# Designing a minibinder against a carboxymuconolactone decarboxylase family protein

The target was a carboxymuconolactone decarboxylase family protein from Actinomycetes.

Target sequence: MTGTDEQPGRDALTARQRAVYDAIVHGPRTTSPQHFQIADADGRLLGPFGLMVEVPETGEPLQALGAALRYRTSLTAREREIAILTVARCTASAFERYAHEAVGRAAGLTDDEIDGLRTGHFVAANDREAAVAALAACSADTSILTPDNRPENDVLDRTAVIEVTVLAGYYRSLAQLMGLFSIGAPIQ

Starting binder sequence: SVSDEYQEAIDYLEKQLKEAIEEGGNPSNIKFLQKLIQMVTEAQQDYPDDIEVLRQLIIIIFM

The two are predicted to dock like this:
Amino acid sequence: MTGTDEQPGRDALTARQRAVYDAIVHGPRTTSPQHFQIADADGRLLGPFGLMVEVPETGEPLQALGAALRYRTSLTAREREIAILTVARCTASAFERYAHEAVGRAAGLTDDEIDGLRTGHFVAANDREAAVAALAACSADTSILTPDNRPENDVLDRTAVIEVTVLAGYYRSLAQLMGLFSIGAPIQ
Amino acid sequence: SVSDEYQEAIDYLEKQLKEAIEEGGNPSNIKFLQKLIQMVTEAQQDYPDDIEVLRQLIIIIFM
């Protein structure tokens, strides 16, 4: 199975697939006929977005969840990017690493912190960031966490535990989809 | 046009910023969204016709 070879271009999209495409591009509260250039020269969406458009009843809620996880949690921007980059390492996702090293810099991660997240030798700036990284790594594992095998946590409240756990599962599922369809970073 | 697509990305981020301000959440997300808006605005000014720069920014915004 090839990743994007069978993905339709924007011109070939059905009405429902077009609605999801536009929601990804314009957000959930506004509809517009304009396209973002999140597609290649043939109009195919990059990364997992093309898969979300192909299965719009699943893709639309999935994209909405992604927006909430990126912009509307109790996590700081640094903590969110630490979690995402940890999942990218654990899943070996070149796409998520490509996207989120840039986003991590915008969130204030240093080059040393980004290198550590890539290699598994991340040195957190504080205990909360360390707890986020540890929970994200364990949550990205194939094993289900229980009270007996979870990382020790004296600093994350219940809200943050839920948010990091859901975020890790979300990005793991995107990594799995991209792996199944052989979707890599844009320069690949 | 590529320049029009930059503006749509800016408009989307400004909408996300408005929601973050109105609905709360961690204040660092407001700072982060402001930084993204600045990055896209600078790219629009510096690389107004460069589709590859735009594509990289769109991935950053939506992934």

All structures and outcomes here were computed, and none was confirmed by experiment.

## The C-terminus and the surrounding helices

The first design put leucine in place of the binder's Ala9 and aspartate in place of Met63. Computed binding went down, and the complex could not be modelled reliably. Ala9 had touched target Phe36, while Met63 had filled a pocket formed by target Pro48, Phe49, Phe95 and Ala99. Burying a charge there was probably costly, although the mutations were not separated.

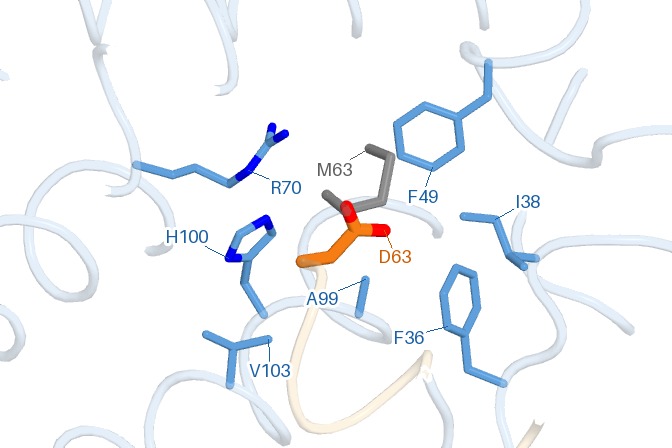
Aspartate in place of Met63, near target Phe49, Ala99 and His100, with the old side chain gray, the new one orange and target residues blue. The close-ups each come from a single predicted structure, whose polar contacts are dashed; the discussion ignores those that don't recur across predictions.

Isoleucine in place of Glu5, arginine in place of Lys35 and leucine in place of Ile59 gave a predicted loss. Glu5 had hydrogen-bonded to the backbone of target Gln37, which an isoleucine side chain cannot do. Lys35 had rested on target Ala106, and Ile59 on target Leu46, Ala99 and Pro186. The new pose was too uncertain to reveal the cause.

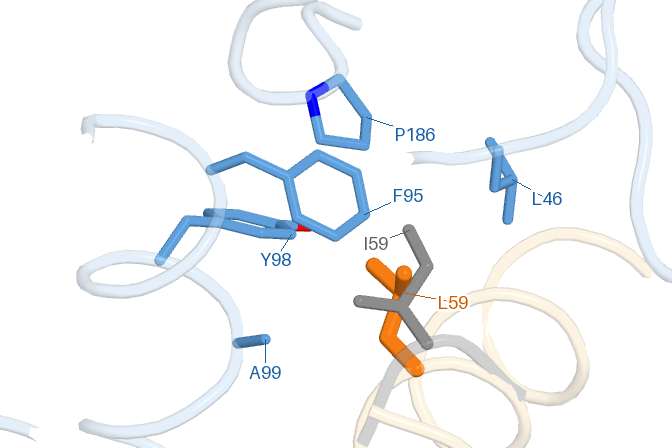
Leucine in place of Ile59, among target Leu46, Phe95, Tyr98 and Pro186.

With histidine in place of Asn26, arginine in place of Gln56 and phenylalanine in place of Met63, computed binding went up. Binder His26 stayed against target residues 74–76 and formed a backbone hydrogen bond with Thr73. Arg56 lay against target Tyr98, where glutamine had made a hydrogen bond. Phe63 kept the backbone bonds to target His100 and Tyr171 and reached Met52, perhaps filling the pocket better. All three mutations were carried forward.

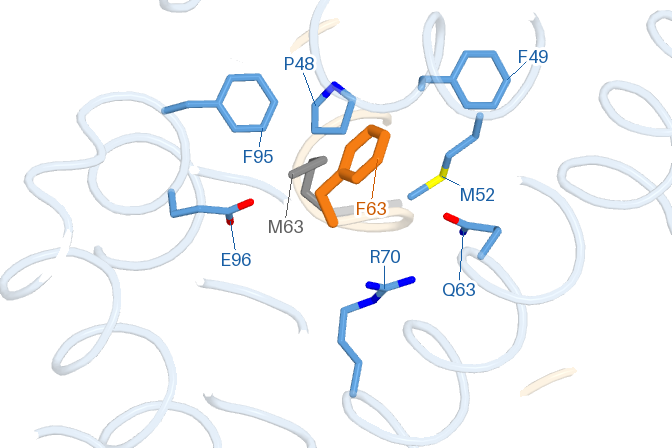
Phenylalanine in place of Met63, beside target Pro48, Phe49, Met52 and Phe95.

## Helix 3 and the target loop around Ile38

The next design had tyrosine in place of Glu8, lysine in place of Gln16 and tryptophan in place of Ile58. Computed binding fell below that of the best design so far. Tyr8 lost glutamate's hydrogen bond to target His26, and Trp58 touched target Val25 instead of Phe36. Gln16 had hydrogen-bonded to target Arg72, whereas lysine brought a probably repulsive positive charge close to it. Binder Glu19 also lost its salt bridge to that arginine.

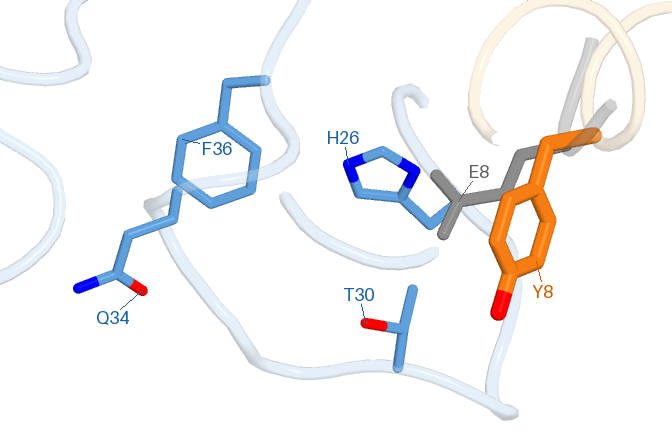
Tyrosine in place of Glu8, near target His26, Gln34 and Phe36.

Glycine in place of Arg55 and threonine in place of Arg56 also brought a predicted loss. The long arginines had reached target Leu46 and Tyr98, respectively, and neither short replacement held a lasting contact. Glycine may also have destabilized the helix.

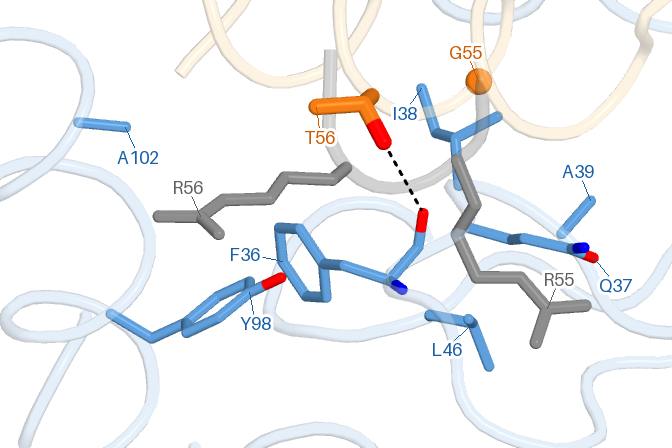
Glycine in place of Arg55 and threonine in place of Arg56, near target Leu46 and Tyr98.

Valine in place of the binder's Leu36 and asparagine in place of Ile58 sent computed binding sharply down. The shorter valine no longer reached target Tyr71. Asn58 gained a hydrogen bond to the backbone of target Gln37 but lost contact with Phe36, and the binder's bonds to target Arg72 and Thr73 from Gln16 and Asn29 disappeared. A new polar contact apparently could not make up for the lost packing and bonds.

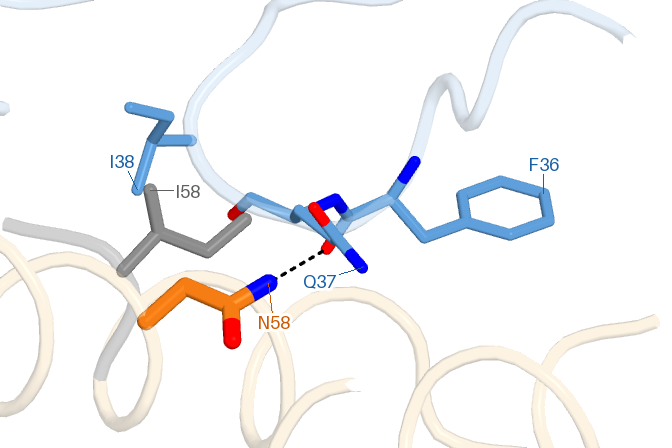
Asparagine in place of Ile58, beside target Phe36, Gln37 and Ile38.

Phenylalanine in place of Arg55, together with leucine in place of Ile59, lowered computed binding. Phe55 preserved the contact with target Leu46, but Leu59 exchanged target Leu46 and Ala99 for Tyr98, and binder Phe63 slipped away from target Met52. Both designs containing Leu59 had lost ground, hinting that isoleucine's shape fitted better, though neither changed it alone.

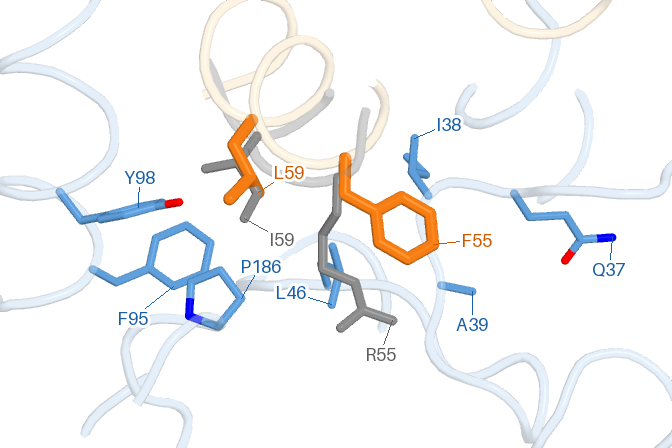
Leucine in place of Ile59 and phenylalanine in place of Arg55, near target Leu46, Phe95 and Tyr98.

## Helices 1 and 2 and the end of helix 3

Leucine in place of Glu19 and leucine in place of Phe32 produced a predicted gain. Leu19 lay against target Arg72, so the former salt bridge was dispensable in this combination. Leu32 kept target Ala77, Val103, Ala106 and Ala107 but withdrew from Tyr71 and Arg80, while binder Asn29 gained a hydrogen bond to the backbone of Tyr71. The smaller side chain may have let helix 2 settle more snugly. This became the best design so far.

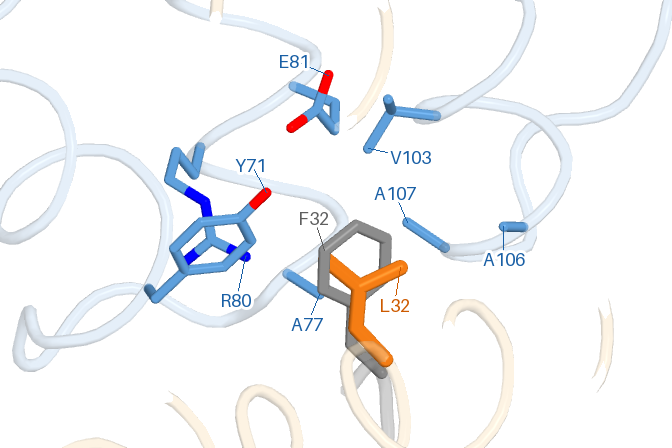
Leucine in place of Phe32, among target Tyr71, Ala77, Val103 and Ala106.

Leucine in place of Arg55 and phenylalanine in place of Ile58 left computed binding about level. Leu55 gave up arginine's hydrogen bond to the backbone of target Ala39, and Phe58 touched target Val20 instead of Ile38. The contacts did not explain why this cost so little, and neither mutation was kept.

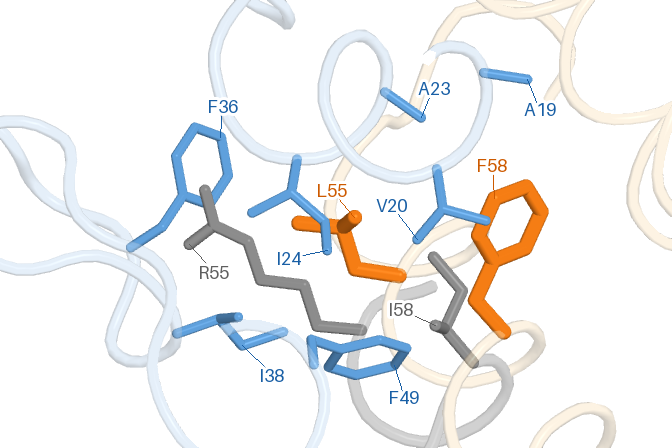
Leucine in place of Arg55 and phenylalanine in place of Ile58, near target Val20, Ile24 and Ile38.

Computed binding was again essentially unchanged with leucine in place of Ala9, leucine in place of Arg55 and methionine in place of Phe62. Position 9 made no persistent contact before or after, and Leu55 only grazed target Ile38. Met62 left target Ile24 but retained the backbone bond to Arg70. The design was set aside, but its tolerance of Leu9 pointed to Asp63 as the likelier problem in the first design.

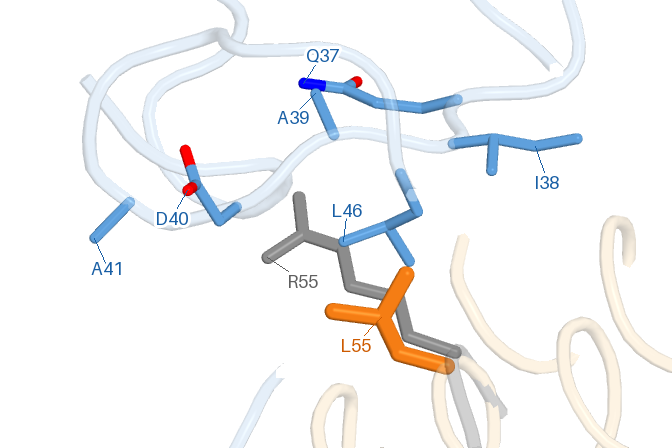
Leucine in place of Arg55, beside target Ile38, Ala39, Asp40 and Leu46.

Proline in place of Glu8, paired with methionine in place of Phe62, raised computed binding. Pro8 traded contacts with target His26 and Gln34 for packing against Phe36. Met62 now reached target Phe49 with the backbone bonds to Gln63 and Arg70 intact, and binder Tyr12 gained a hydrogen bond to Arg70. Since Met62 had also appeared in a neutral design, the gain may have depended on proline or on the pairing. Both were carried forward.

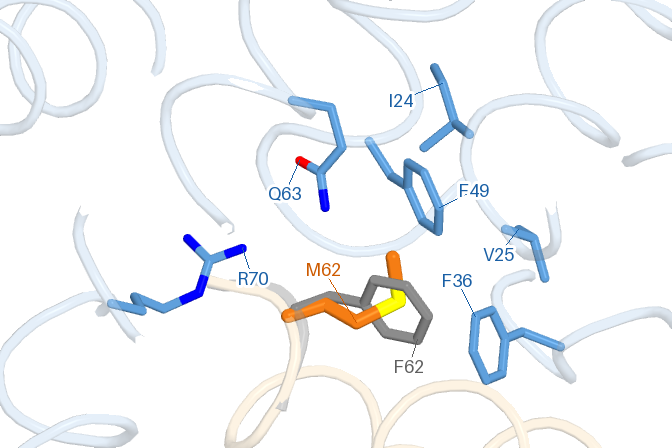
Methionine in place of Phe62, near target Ile24, Phe49, Gln63 and Arg70.

## The binder's contacts around target Tyr71

A large predicted loss followed from isoleucine in place of Ser28, histidine in place of Ile58 and glutamate in place of Ile61. No trustworthy pose emerged, so any explanation was tentative. Isoleucine could not reproduce serine's hydrogen bond to the backbone of target Ala77, and histidine put a polar ring by target Ile38. Glutamate added a charge where the binder's backbone had bonded to target Tyr71.

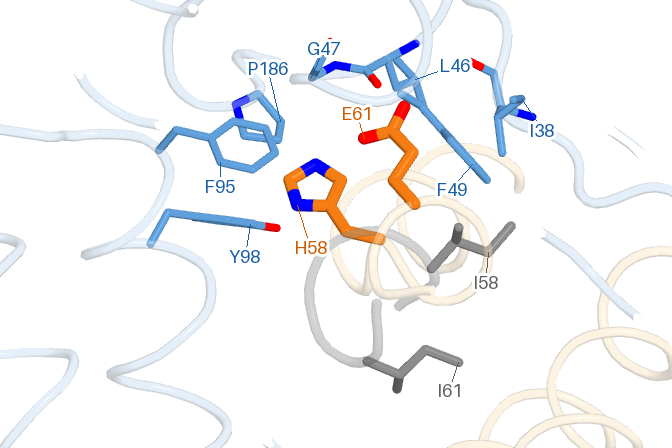
Histidine in place of Ile58 and glutamate in place of Ile61, laid onto the earlier design's pose near target Ile38, Leu46 and Phe49.

With phenylalanine in place of Leu19, histidine in place of Leu33 and serine in place of Met62, computed binding dropped steeply. Phe19 still touched target Arg72, and His33 still touched target Tyr71, but Ser62 scarcely reached target Phe49 and the backbone bonds at that position were gone. Hydrogen bonds around target residues 70–72 were also rearranged. Serine was plausibly too small to anchor the helix end.

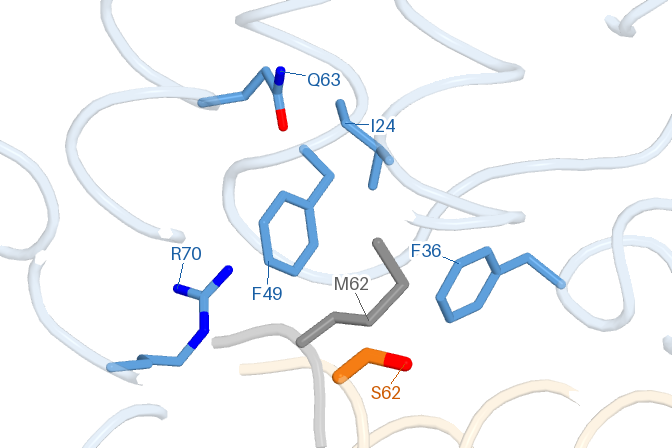
Serine in place of Met62, near target Phe36, Phe49 and Arg70.

Glutamine in place of Ala20, methionine in place of Asn29 and tyrosine in place of Met62 yielded a predicted loss. Gln20 added a hydrogen bond to the backbone of target Tyr71, and Tyr62 added one to that of Val25 while leaving Phe49. Met29, however, offered only packing where asparagine had bonded to target Tyr71, Thr73 and Arg80. Losing that network may have outweighed the additions.

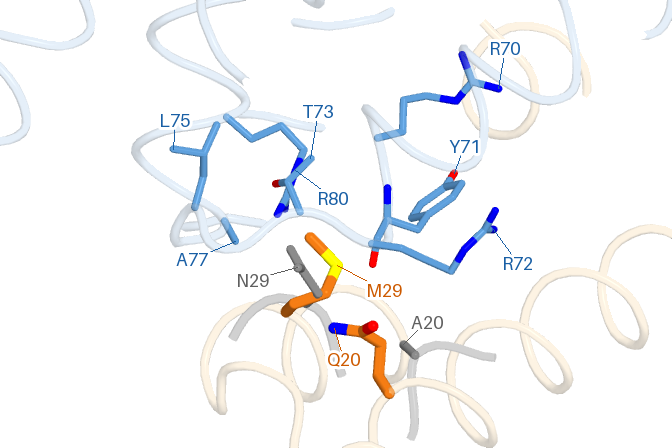
Methionine in place of Asn29 and glutamine in place of Ala20, beside target Tyr71, Arg72, Thr73 and Arg80.

## The hydrophobic contact sites

Computed binding declined with lysine in place of Pro8 and phenylalanine in place of Ile58. Lys8 touched target His26 instead of Phe36, and binder Tyr12 lost its bond to target Arg70. Phe58 retained target Ile38 and had appeared in a neutral design, making the removal of proline the likelier cause.

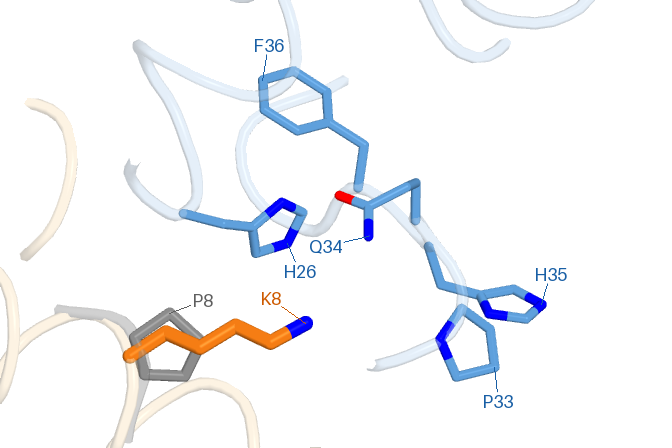
Lysine in place of Pro8, near target His26, Gln34 and Phe36.

Phenylalanine in place of Leu32 and tryptophan in place of Phe63 resulted in a predicted loss. Phe32 regained target Tyr71 and Arg80, but binder Lys35 lost its bond to the backbone of target Ala106. Trp63 reached target Gln63 and Leu174 at the expense of Phe95 and the backbone bond to His100, suggesting that the larger ring shifted within the pocket.

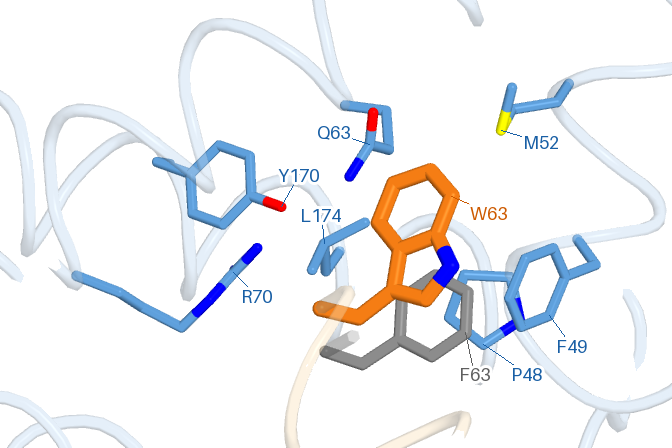
Tryptophan in place of Phe63, among target Pro48, Phe49, Met52 and Leu174.

Methionine in place of Leu32 and isoleucine in place of Phe63 likewise reduced computed binding. Met32 touched the same target residues as leucine. Ile63 kept target Pro48, Phe49 and Phe95 but fell short of Met52, so it may have underfilled the pocket.

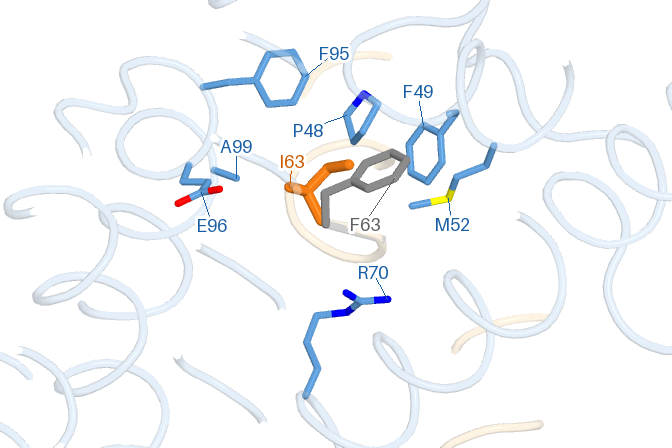
Isoleucine in place of Phe63, among target Pro48, Phe49, Met52 and Phe95.

## What the target wants from a binder

The best design overall carried Pro8, Leu19, His26, Leu32, Arg56, Met62 and Phe63. Its computed binding was far above that of the start, and its interface was modelled with confidence.

Final binder sequence: SVSDEYQPAIDYLEKQLKLAIEEGGHPSNIKLLQKLIQMVTEAQQDYPDDIEVLRRLIIIIMF

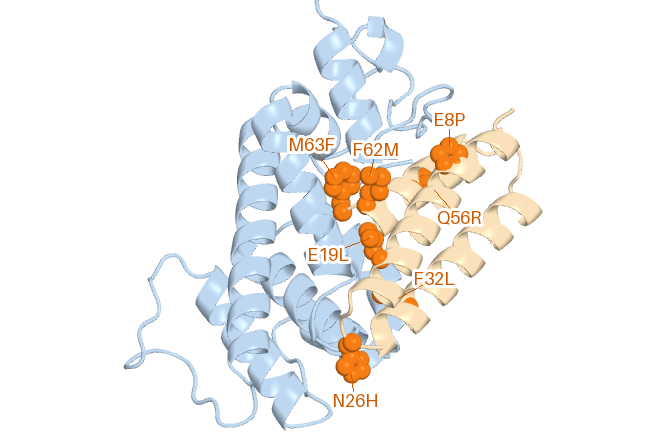
The final complex, with the target pale blue, the binder pale orange and side chains that differ from the start as orange spheres.

Because mutations always came in groups, preferences at single positions remained inferences. The predictions favored a hydrophobic binder C-terminus, with Phe63 in the pocket of target Pro48, Phe49, Met52 and Phe95, Met62 against Phe49, and backbone bonds from both. They also favored binder Ile58 on target Ile38, Ile59 by Phe95 and Pro186, Pro8 on Phe36 and Leu32 on the patch around Val103.

Around target residues 70–80, the models favored hydrogen bonds from binder Tyr12, Gln16, His26, Ser28 and Asn29, with binder leucines 19, 33 and 36 covering target Arg72 and Tyr71. Binder position 55 tolerated leucine as well as arginine. The predictions argued against a positive charge beside target Arg72, polar side chains at binder position 58, short ones at 55, 56 or 62, and anything charged, branched or larger than phenylalanine at 63.